The site on this Propionibacteriaceae protein, which contains an inosine/uridine-preferring nucleoside hydrolase domain, posed a problem of mixed chemistry. A binder had to cover a helical patch of leucine, valine and phenylalanine while accommodating the glutamates and arginines beside it.

Target sequence: MCQTVFMKILVDTDPGVDDAFALLFALANPNLEVIGVTTVGGNAFLDDVTRNASGLLALAKRYYDFTIPALHMGLQSHRRGNAESVHGIGGLGGVHLPTDFPVGNDAIGFIVETLRANPGEIRLVTLGPLTNIAAALEVEPELPRLAAGISIMGGAERGGNSGNEAEFNIWQDPAAAEKVFDAAWTSFSMCGLDATACTTFTPELRELCFQVGREGNEIGTLLHDITRDYINRDWTANQVLGCRVHDLLPVALLVDETIAKSVKARVRVQVGGPFDGRTIVTRGTGDVNVYTDSTDNKKLMNLLMLTLFPRLKRFL

Starting minibinder, 67 residues: MDPDLVFLMKFVFDAVGDDDEEEFLRIIEEIEELKKKGKSPLHHYELMHDVIDKFREKEEKKRRARQ

The predicted pose of the binder on its target:
Amino acid sequence: MCQTVFMKILVDTDPGVDDAFALLFALANPNLEVIGVTTVGGNAFLDDVTRNASGLLALAKRYYDFTIPALHMGLQSHRRGNAESVHGIGGLGGVHLPTDFPVGNDAIGFIVETLRANPGEIRLVTLGPLTNIAAALEVEPELPRLAAGISIMGGAERGGNSGNEAEFNIWQDPAAAEKVFDAAWTSFSMCGLDATACTTFTPELRELCFQVGREGNEIGTLLHDITRDYINRDWTANQVLGCRVHDLLPVALLVDETIAKSVKARVRVQVGGPFDGRTIVTRGTGDVNVYTDSTDNKKLMNLLMLTLFPRLKRFL
Amino acid sequence: MDPDLVFLMKFVFDAVGDDDEEEFLRIIEEIEELKKKGKSPLHHYELMHDVIDKFREKEEKKRRARQ
Repeated sequence: MCQTVFMKILVDTDPGVDDAFALLFALANPNLEVIGVTTVGGNAFLDDVTRNASGLLALAKRYYDFTIPALHMGLQSHRRGNAESVHGIGGLGGVHLPTDFPVGNDAIGFIVETLRANPGEIRLVTLGPLTNIAAALEVEPELPRLAAGISIMGGAERGGNSGNEAEFNIWQDPAAAEKVFDAAWTSFSMCGLDATACTTFTPELRELCFQVGREGNEIGTLLHDITRDYINRDWTANQVLGCRVHDLLPVALLVDETIAKSVKARVRVQVGGPFDGRTIVTRGTGDVNVYTDSTDNKKLMNLLMLTLFPRLKRFL
Repeated sequence: MDPDLVFLMKFVFDAVGDDDEEEFLRIIEEIEELKKKGKSPLHHYELMHDVIDKFREKEEKKRRARQ
């Protein structure tokens, strides 16, 4: 017996170079149905990330067969900082996409109404600051029961990359993050820096994307172009050739759960003080699935490349 | 050998051609040496672009000559 299994997702995103990988993967994968996209200020300012999401959707619909999702602009995170030093001016490595995909202006209303209309059916996937989700919780306190669950890119059990031991998405809006982590979600997965530290889009795969682009597939050209500066980000600090694709991991795990392992934990977000935005993970209690330093990068990258470029299967 | 490099090699030789395999393999060896030394191979991918472009030009000339 052969069955097609869909998981319906609503993607809250701040494109970013790694968000582009995640969103394109979600739109291209036959096991996922992206029913909506909402934007939040994070990796770049809100207007830029919204423009990027519009451009990515416009491009993707020319290459992949998916039900056209709604796109809604959301909120700017509490901290007005951004990560353009990492993601390039505008958030996509300096690349500008045509922006002819329509944009609504009510991400919070869209999230609430969509989950109310489809109780228990839709998983929230958040790739940026948790500002929009916290706002949706204010409007609809039953949101955690209306959602099928929530998967986030955010947090860290050990270390951090922002402030003192915080992860960027949590650090951008710690109060929003605290509200989301304190809510009683039916299912909650946390893909933090511990799990995403192993994700590596290599120079070889970047070159393969270039060559795919030379054969006429603009998705390959885009992934090559947006990673030109990003590919060297970790070179000096970590001697890692390639770049992290943090946001891909929580999406890819919805398709293949064997890519990484999790432990059950309680997670508390610190708000205020010198450790503003730090996530405190207590293993062995609570119901959050906290992904660990266990990511199988080969599985992840193969799944990515085969999803985006199915014709490459025979070369693996 | 790096699995991602093998993936790239298989694509290039099948889709583009391997008319000058020795030069392509030499660049690959240099990339592997740089990676072992912890040095960036990004410049060598530019050299690889040049080699692959030569393959494409040769295949295009062959195609035009048959017409």

All structures and binding outcomes were computed, not measured in the lab. In the starting design, Phe7, Leu8 and Phe11 of binder helix 1 covered the patch around target Leu208, while helix 3 faced target Glu204, Glu207, Gln211 and Arg214. Each variant was made from the best design so far, the incumbent, and compared with it.

## Asp53Glu

Asp53, on binder helix 3, formed a salt bridge with target Arg214. When Asp53Glu was tried, binding to the target rose, per the model.

Glu53 kept the bridge, lay against target Phe210 and Arg214, and hydrogen-bonded to Gln211. Its extra methylene probably brought more partners within reach, although contacts also shifted elsewhere. The change was carried forward.

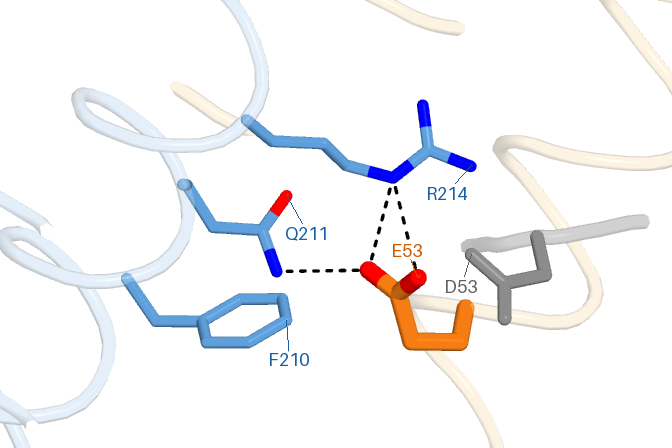
Asp53Glu beside target Phe210, Gln211 and Arg214, with the old side chain gray, the new one orange and target residues blue. Here and below, any dashes link polar atoms that lie close in one sampled model; the description keeps to bonds found in a majority of the models.

## Tyr45His

Tyr45, on binder helix 3, touched target Pro203, Glu204 and Leu241 and hydrogen-bonded to Glu204. Variant Tyr45His, assessed against the target, showed a large loss in predicted affinity.

The binder could no longer be placed reliably. In this design, the pose may have depended on contacts that the shorter histidine could not supply. Tyr45 stayed.

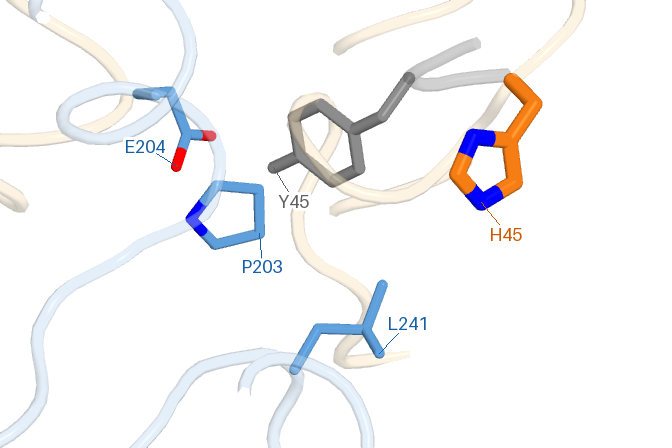
Tyr45His laid onto the earlier design's pose, with target Pro203, Glu204 and Leu241.

## Lys39Pro

Lys39, in the binder loop before helix 3, only grazed target Trp235. For Lys39Pro, the computed binding verdict was favorable.

Pro39 made no lasting contact with the target. Elsewhere, binder Val12, Ala15 and Met48 gained contacts with target Gln211, Glu215 and Glu204, respectively, while binder Pro3, Gly38 and Leu42 lost others. Proline restricts the backbone, so it may have reshaped the loop and reseated the helices. This variant became the incumbent.

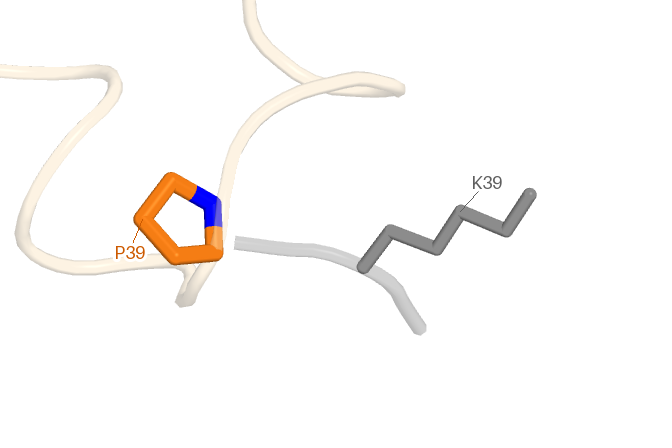
Lys39Pro, with the old binder laid onto the new pose and no target residue near enough to draw.

## Glu53Lys

Binder Glu53 bridged to target Arg214 and hydrogen-bonded to Gln211, though it lay near the like-charged Glu207. If the binder underwent Glu53Lys, its complex was predicted to form far less readily.

No dependable pose emerged. Reversing the charge probably turned attraction to Arg214 into repulsion, outweighing any relief near Glu207. The incumbent stood.

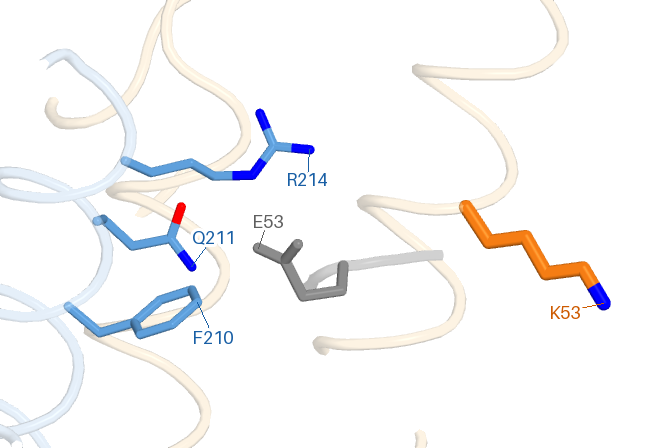
Glu53Lys superimposed on the earlier pose, with target Phe210, Gln211 and Arg214.

## Ile52Gln

Ile52, on binder helix 3, made only glancing contact with target Glu207 and Gln211. What Ile52Gln did to modelled binding was weaken it sharply.

The complex had no convincing arrangement, which such light contacts did not explain. Isoleucine may have supported the binder's own helical packing in a way that polar glutamine could not. Ile52 was retained.

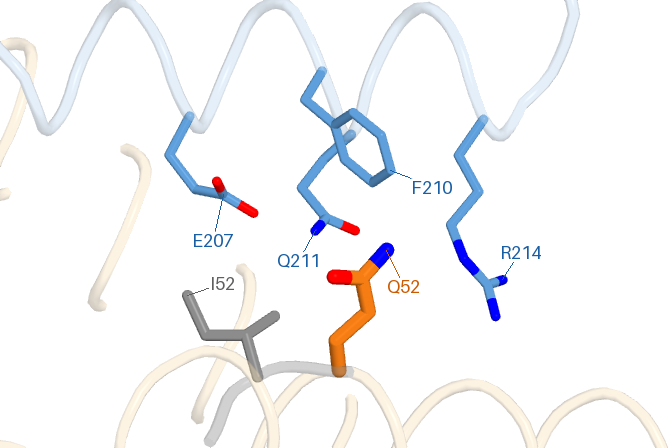
Ile52Gln laid onto the earlier pose, with target Glu207, Phe210, Gln211 and Arg214.

## Glu60Gln

Glu60, farther along binder helix 3, had no consistent partner on the target. The expected effect of Glu60Gln on affinity was essentially none.

Gln60 found no partner either, suggesting that this charge lay outside the working interface. The change was not kept.

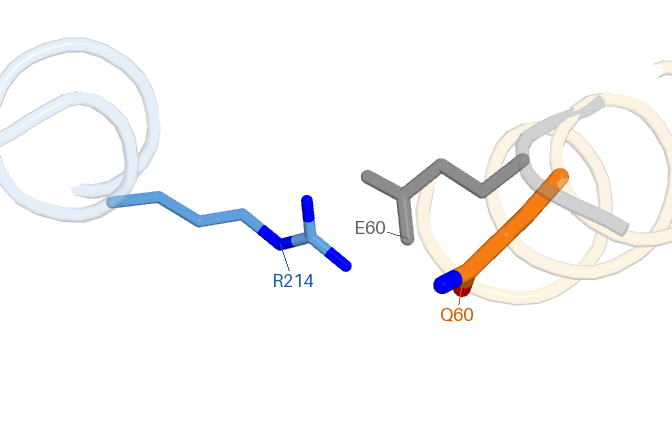
Glu60Gln, shown with target Arg214.

## Glu53Arg

Glu53Arg put a long, positive side chain in place of the binder carboxylate that engaged target Gln211 and Arg214. When it was tried, binding dropped steeply, per the model.

The binder's placement became uncertain, as it had with lysine. Together, the two variants suggested that a positive charge here was poorly tolerated opposite Arg214. Glu53 remained.

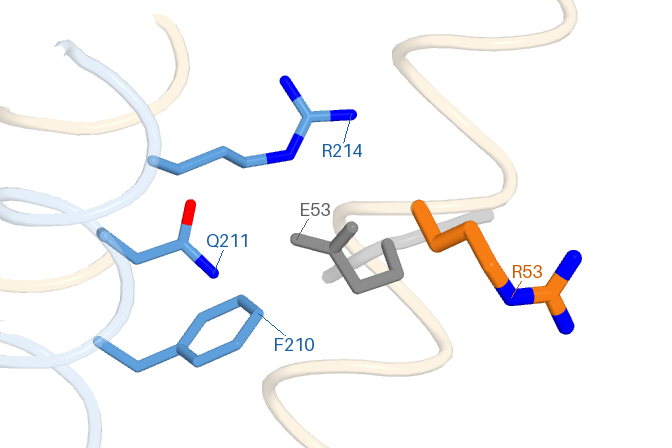
Glu53Arg overlaid on the earlier pose, with target Phe210, Gln211 and Arg214.

## Glu53Asp

Glu53Asp shortened the binder's link to target Gln211 and Arg214, restoring the starting residue with Pro39 now present. Assessed against the target, this variant showed a large loss in computed affinity.

No trustworthy pose was found, so negative charge alone appeared insufficient. Aspartate had reached Arg214 in the starting design, but the arrangement with Pro39 may have depended more on glutamate's length. The incumbent was unchanged.

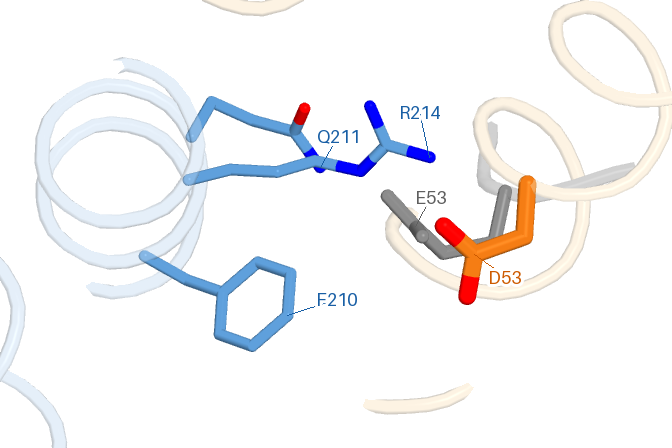
Glu53Asp laid onto the earlier pose, with target Phe210, Gln211 and Arg214.

## Leu8Phe

Leu8, on binder helix 1, rested against target Glu207 and Leu208. For Leu8Phe, the predicted binding verdict was strongly unfavorable.

Phe8 kept both contacts and added target Glu204, but neighboring binder Phe7 lost target Leu205 and Met305. The bulkier ring probably nudged the helix out of its close fit with the hydrophobic patch. Leu8 stayed.

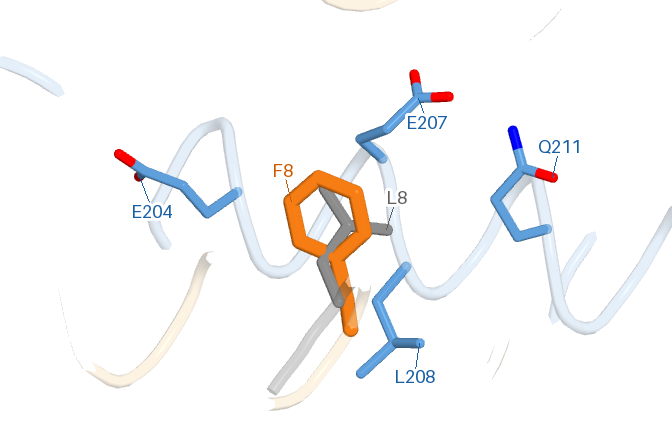
Leu8Phe among target Glu204, Glu207, Leu208 and Gln211.

## Pro41Phe

Pro41, at the start of binder helix 3, sat against target Trp235 and Leu241. If the binder underwent Pro41Phe, the complex was expected to form much less readily.

The prediction gave no reliable contacts to inspect. Phenylalanine may have been too large for this spot, or the helix may have needed proline's constrained backbone. The change was discarded.

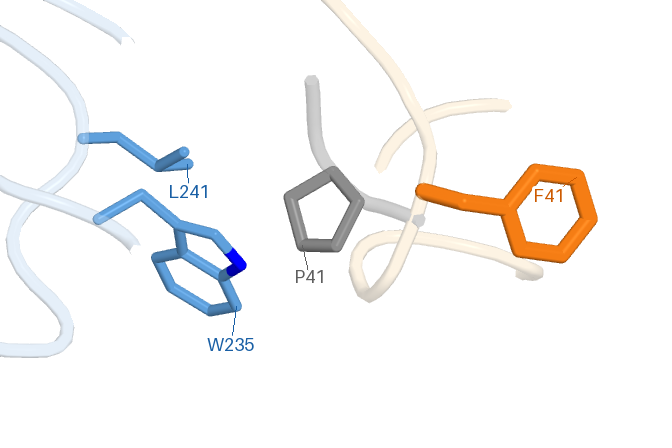
Pro41Phe superimposed on the earlier pose, with target Trp235 and Leu241.

## Asp14Glu

Asp14, on binder helix 1, formed a salt bridge with target Arg314 and touched Phe315. What Asp14Glu did to predicted binding was leave it about as it was.

Glu14 preserved both interactions and added a bridge to target Arg311. That ion pair may have only just repaid the cost of shedding water and ordering longer side chains. Asp14 was retained.

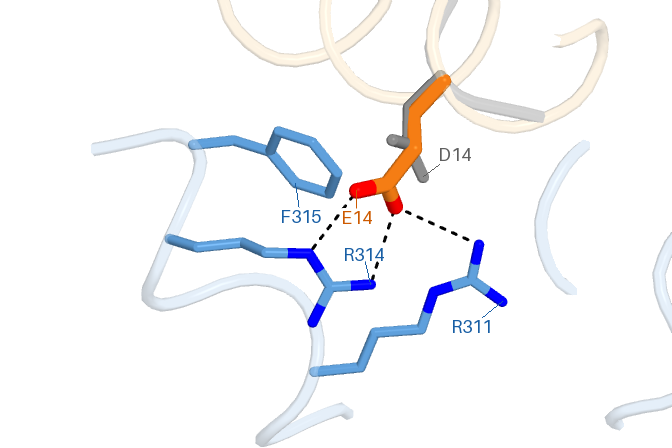
Asp14Glu beside target Arg311, Arg314 and Phe315.

## Tyr45His with Pro39

In the incumbent, binder Tyr45 now leaned only on target Pro203. The computed effect of Tyr45His on affinity was beneficial this time.

His45 merely brushed target Pro203, Arg206 and Asn232. Binder His44 gained a hydrogen bond to target Glu204, while binder Met48 lost contact with target Glu207.

Only Lys39Pro distinguished this variant from the earlier Tyr45His variant. With tyrosine no longer bonded to Glu204, a smaller ring plausibly cost little and let its neighbor approach. This variant became the incumbent.

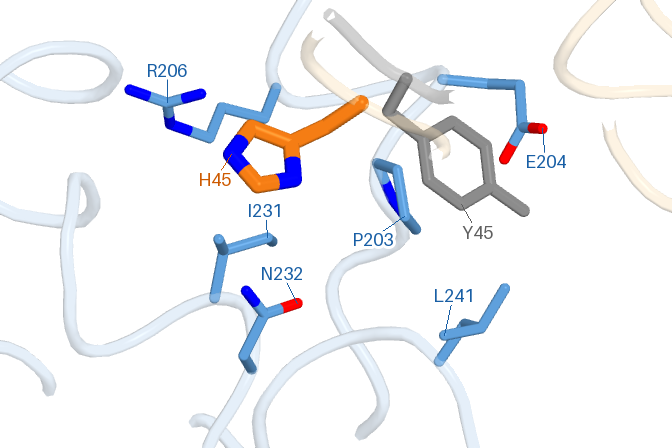
Tyr45His with target Pro203, Glu204, Arg206, Ile231, Asn232 and Leu241.

## Asp2Ser

Asp2, in the binder's N-terminal loop, lay close to the like charge of target Glu204. When Asp2Ser was tried, binding held roughly steady, per the model.

Ser2 scarcely reached Glu204, and binder His44 lost its hydrogen bond to that residue and its contact with target Leu241. The repulsion may have been minor, or these losses may have offset its removal. Asp2 stayed.

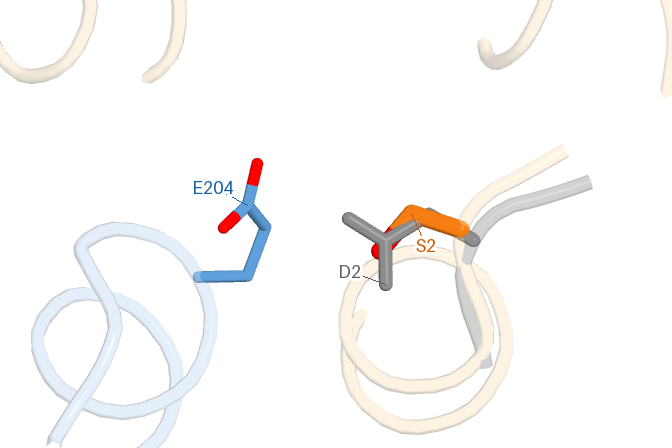
Asp2Ser near target Glu204.

## Lys10Leu

Lys10, on binder helix 1, lay against target Phe315. Variant Lys10Leu, assessed against the target, showed no appreciable change in predicted affinity.

Leu10 met the same ring, suggesting that lysine's hydrocarbon stem had already served that purpose. Binder Ser40 and Pro41 gained contacts, while binder Phe7 and Leu42 lost some. The change was not adopted.

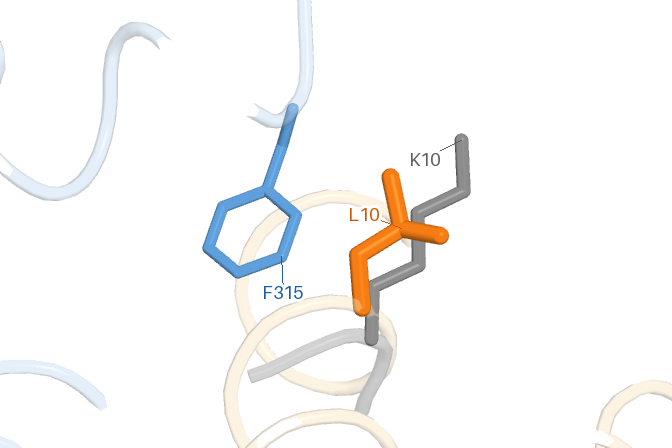
Lys10Leu beside target Phe315.

## The resulting design

The best design combined Lys39Pro, Tyr45His and Asp53Glu. It was predicted to bind far better than the start, with a confidently modelled interface.

Final sequence: MDPDLVFLMKFVFDAVGDDDEEEFLRIIEEIEELKKKGPSPLHHHELMHDVIEKFREKEEKKRRARQ

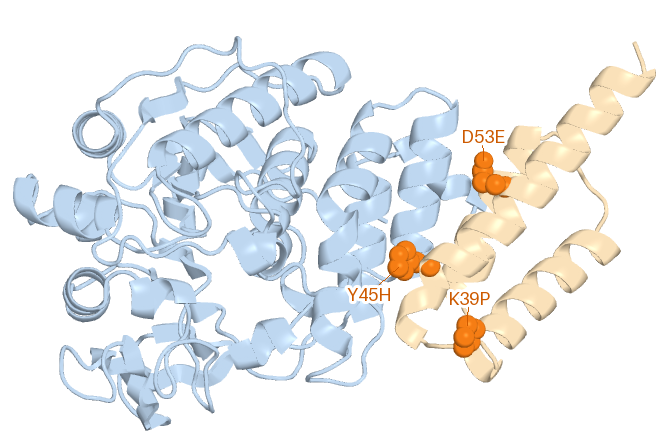
The whole final complex, with the target pale blue, the binder pale orange and side chains that differ from the start as orange spheres.

On binder helix 1, the predictions favored a hydrophobic face over target Leu208, Leu312 and Phe315, with leucine preferred to phenylalanine at position 8. Binder Phe7 and Phe11 made broad contacts there, while Asp4, Lys35, His44, His49 and Arg56 supplied polar links across the site. None of those seven residues was varied, so their importance was inferred from structure alone.

On binder helix 3, the predictions favored glutamate at 53, with the charge and reach to engage target Arg214 and Gln211. They also favored compact proline at 41, against target Trp235 and Leu241, and nonpolar isoleucine at 52. Proline was preferred at binder loop position 39, and histidine at 45 only once that proline was present.

The changes tried at binder positions 2, 10, 14 and 60 made little predicted difference. The predictions argued against a positive or shortened side chain at 53, aromatic bulk at 8 or 41, and polar glutamine at 52.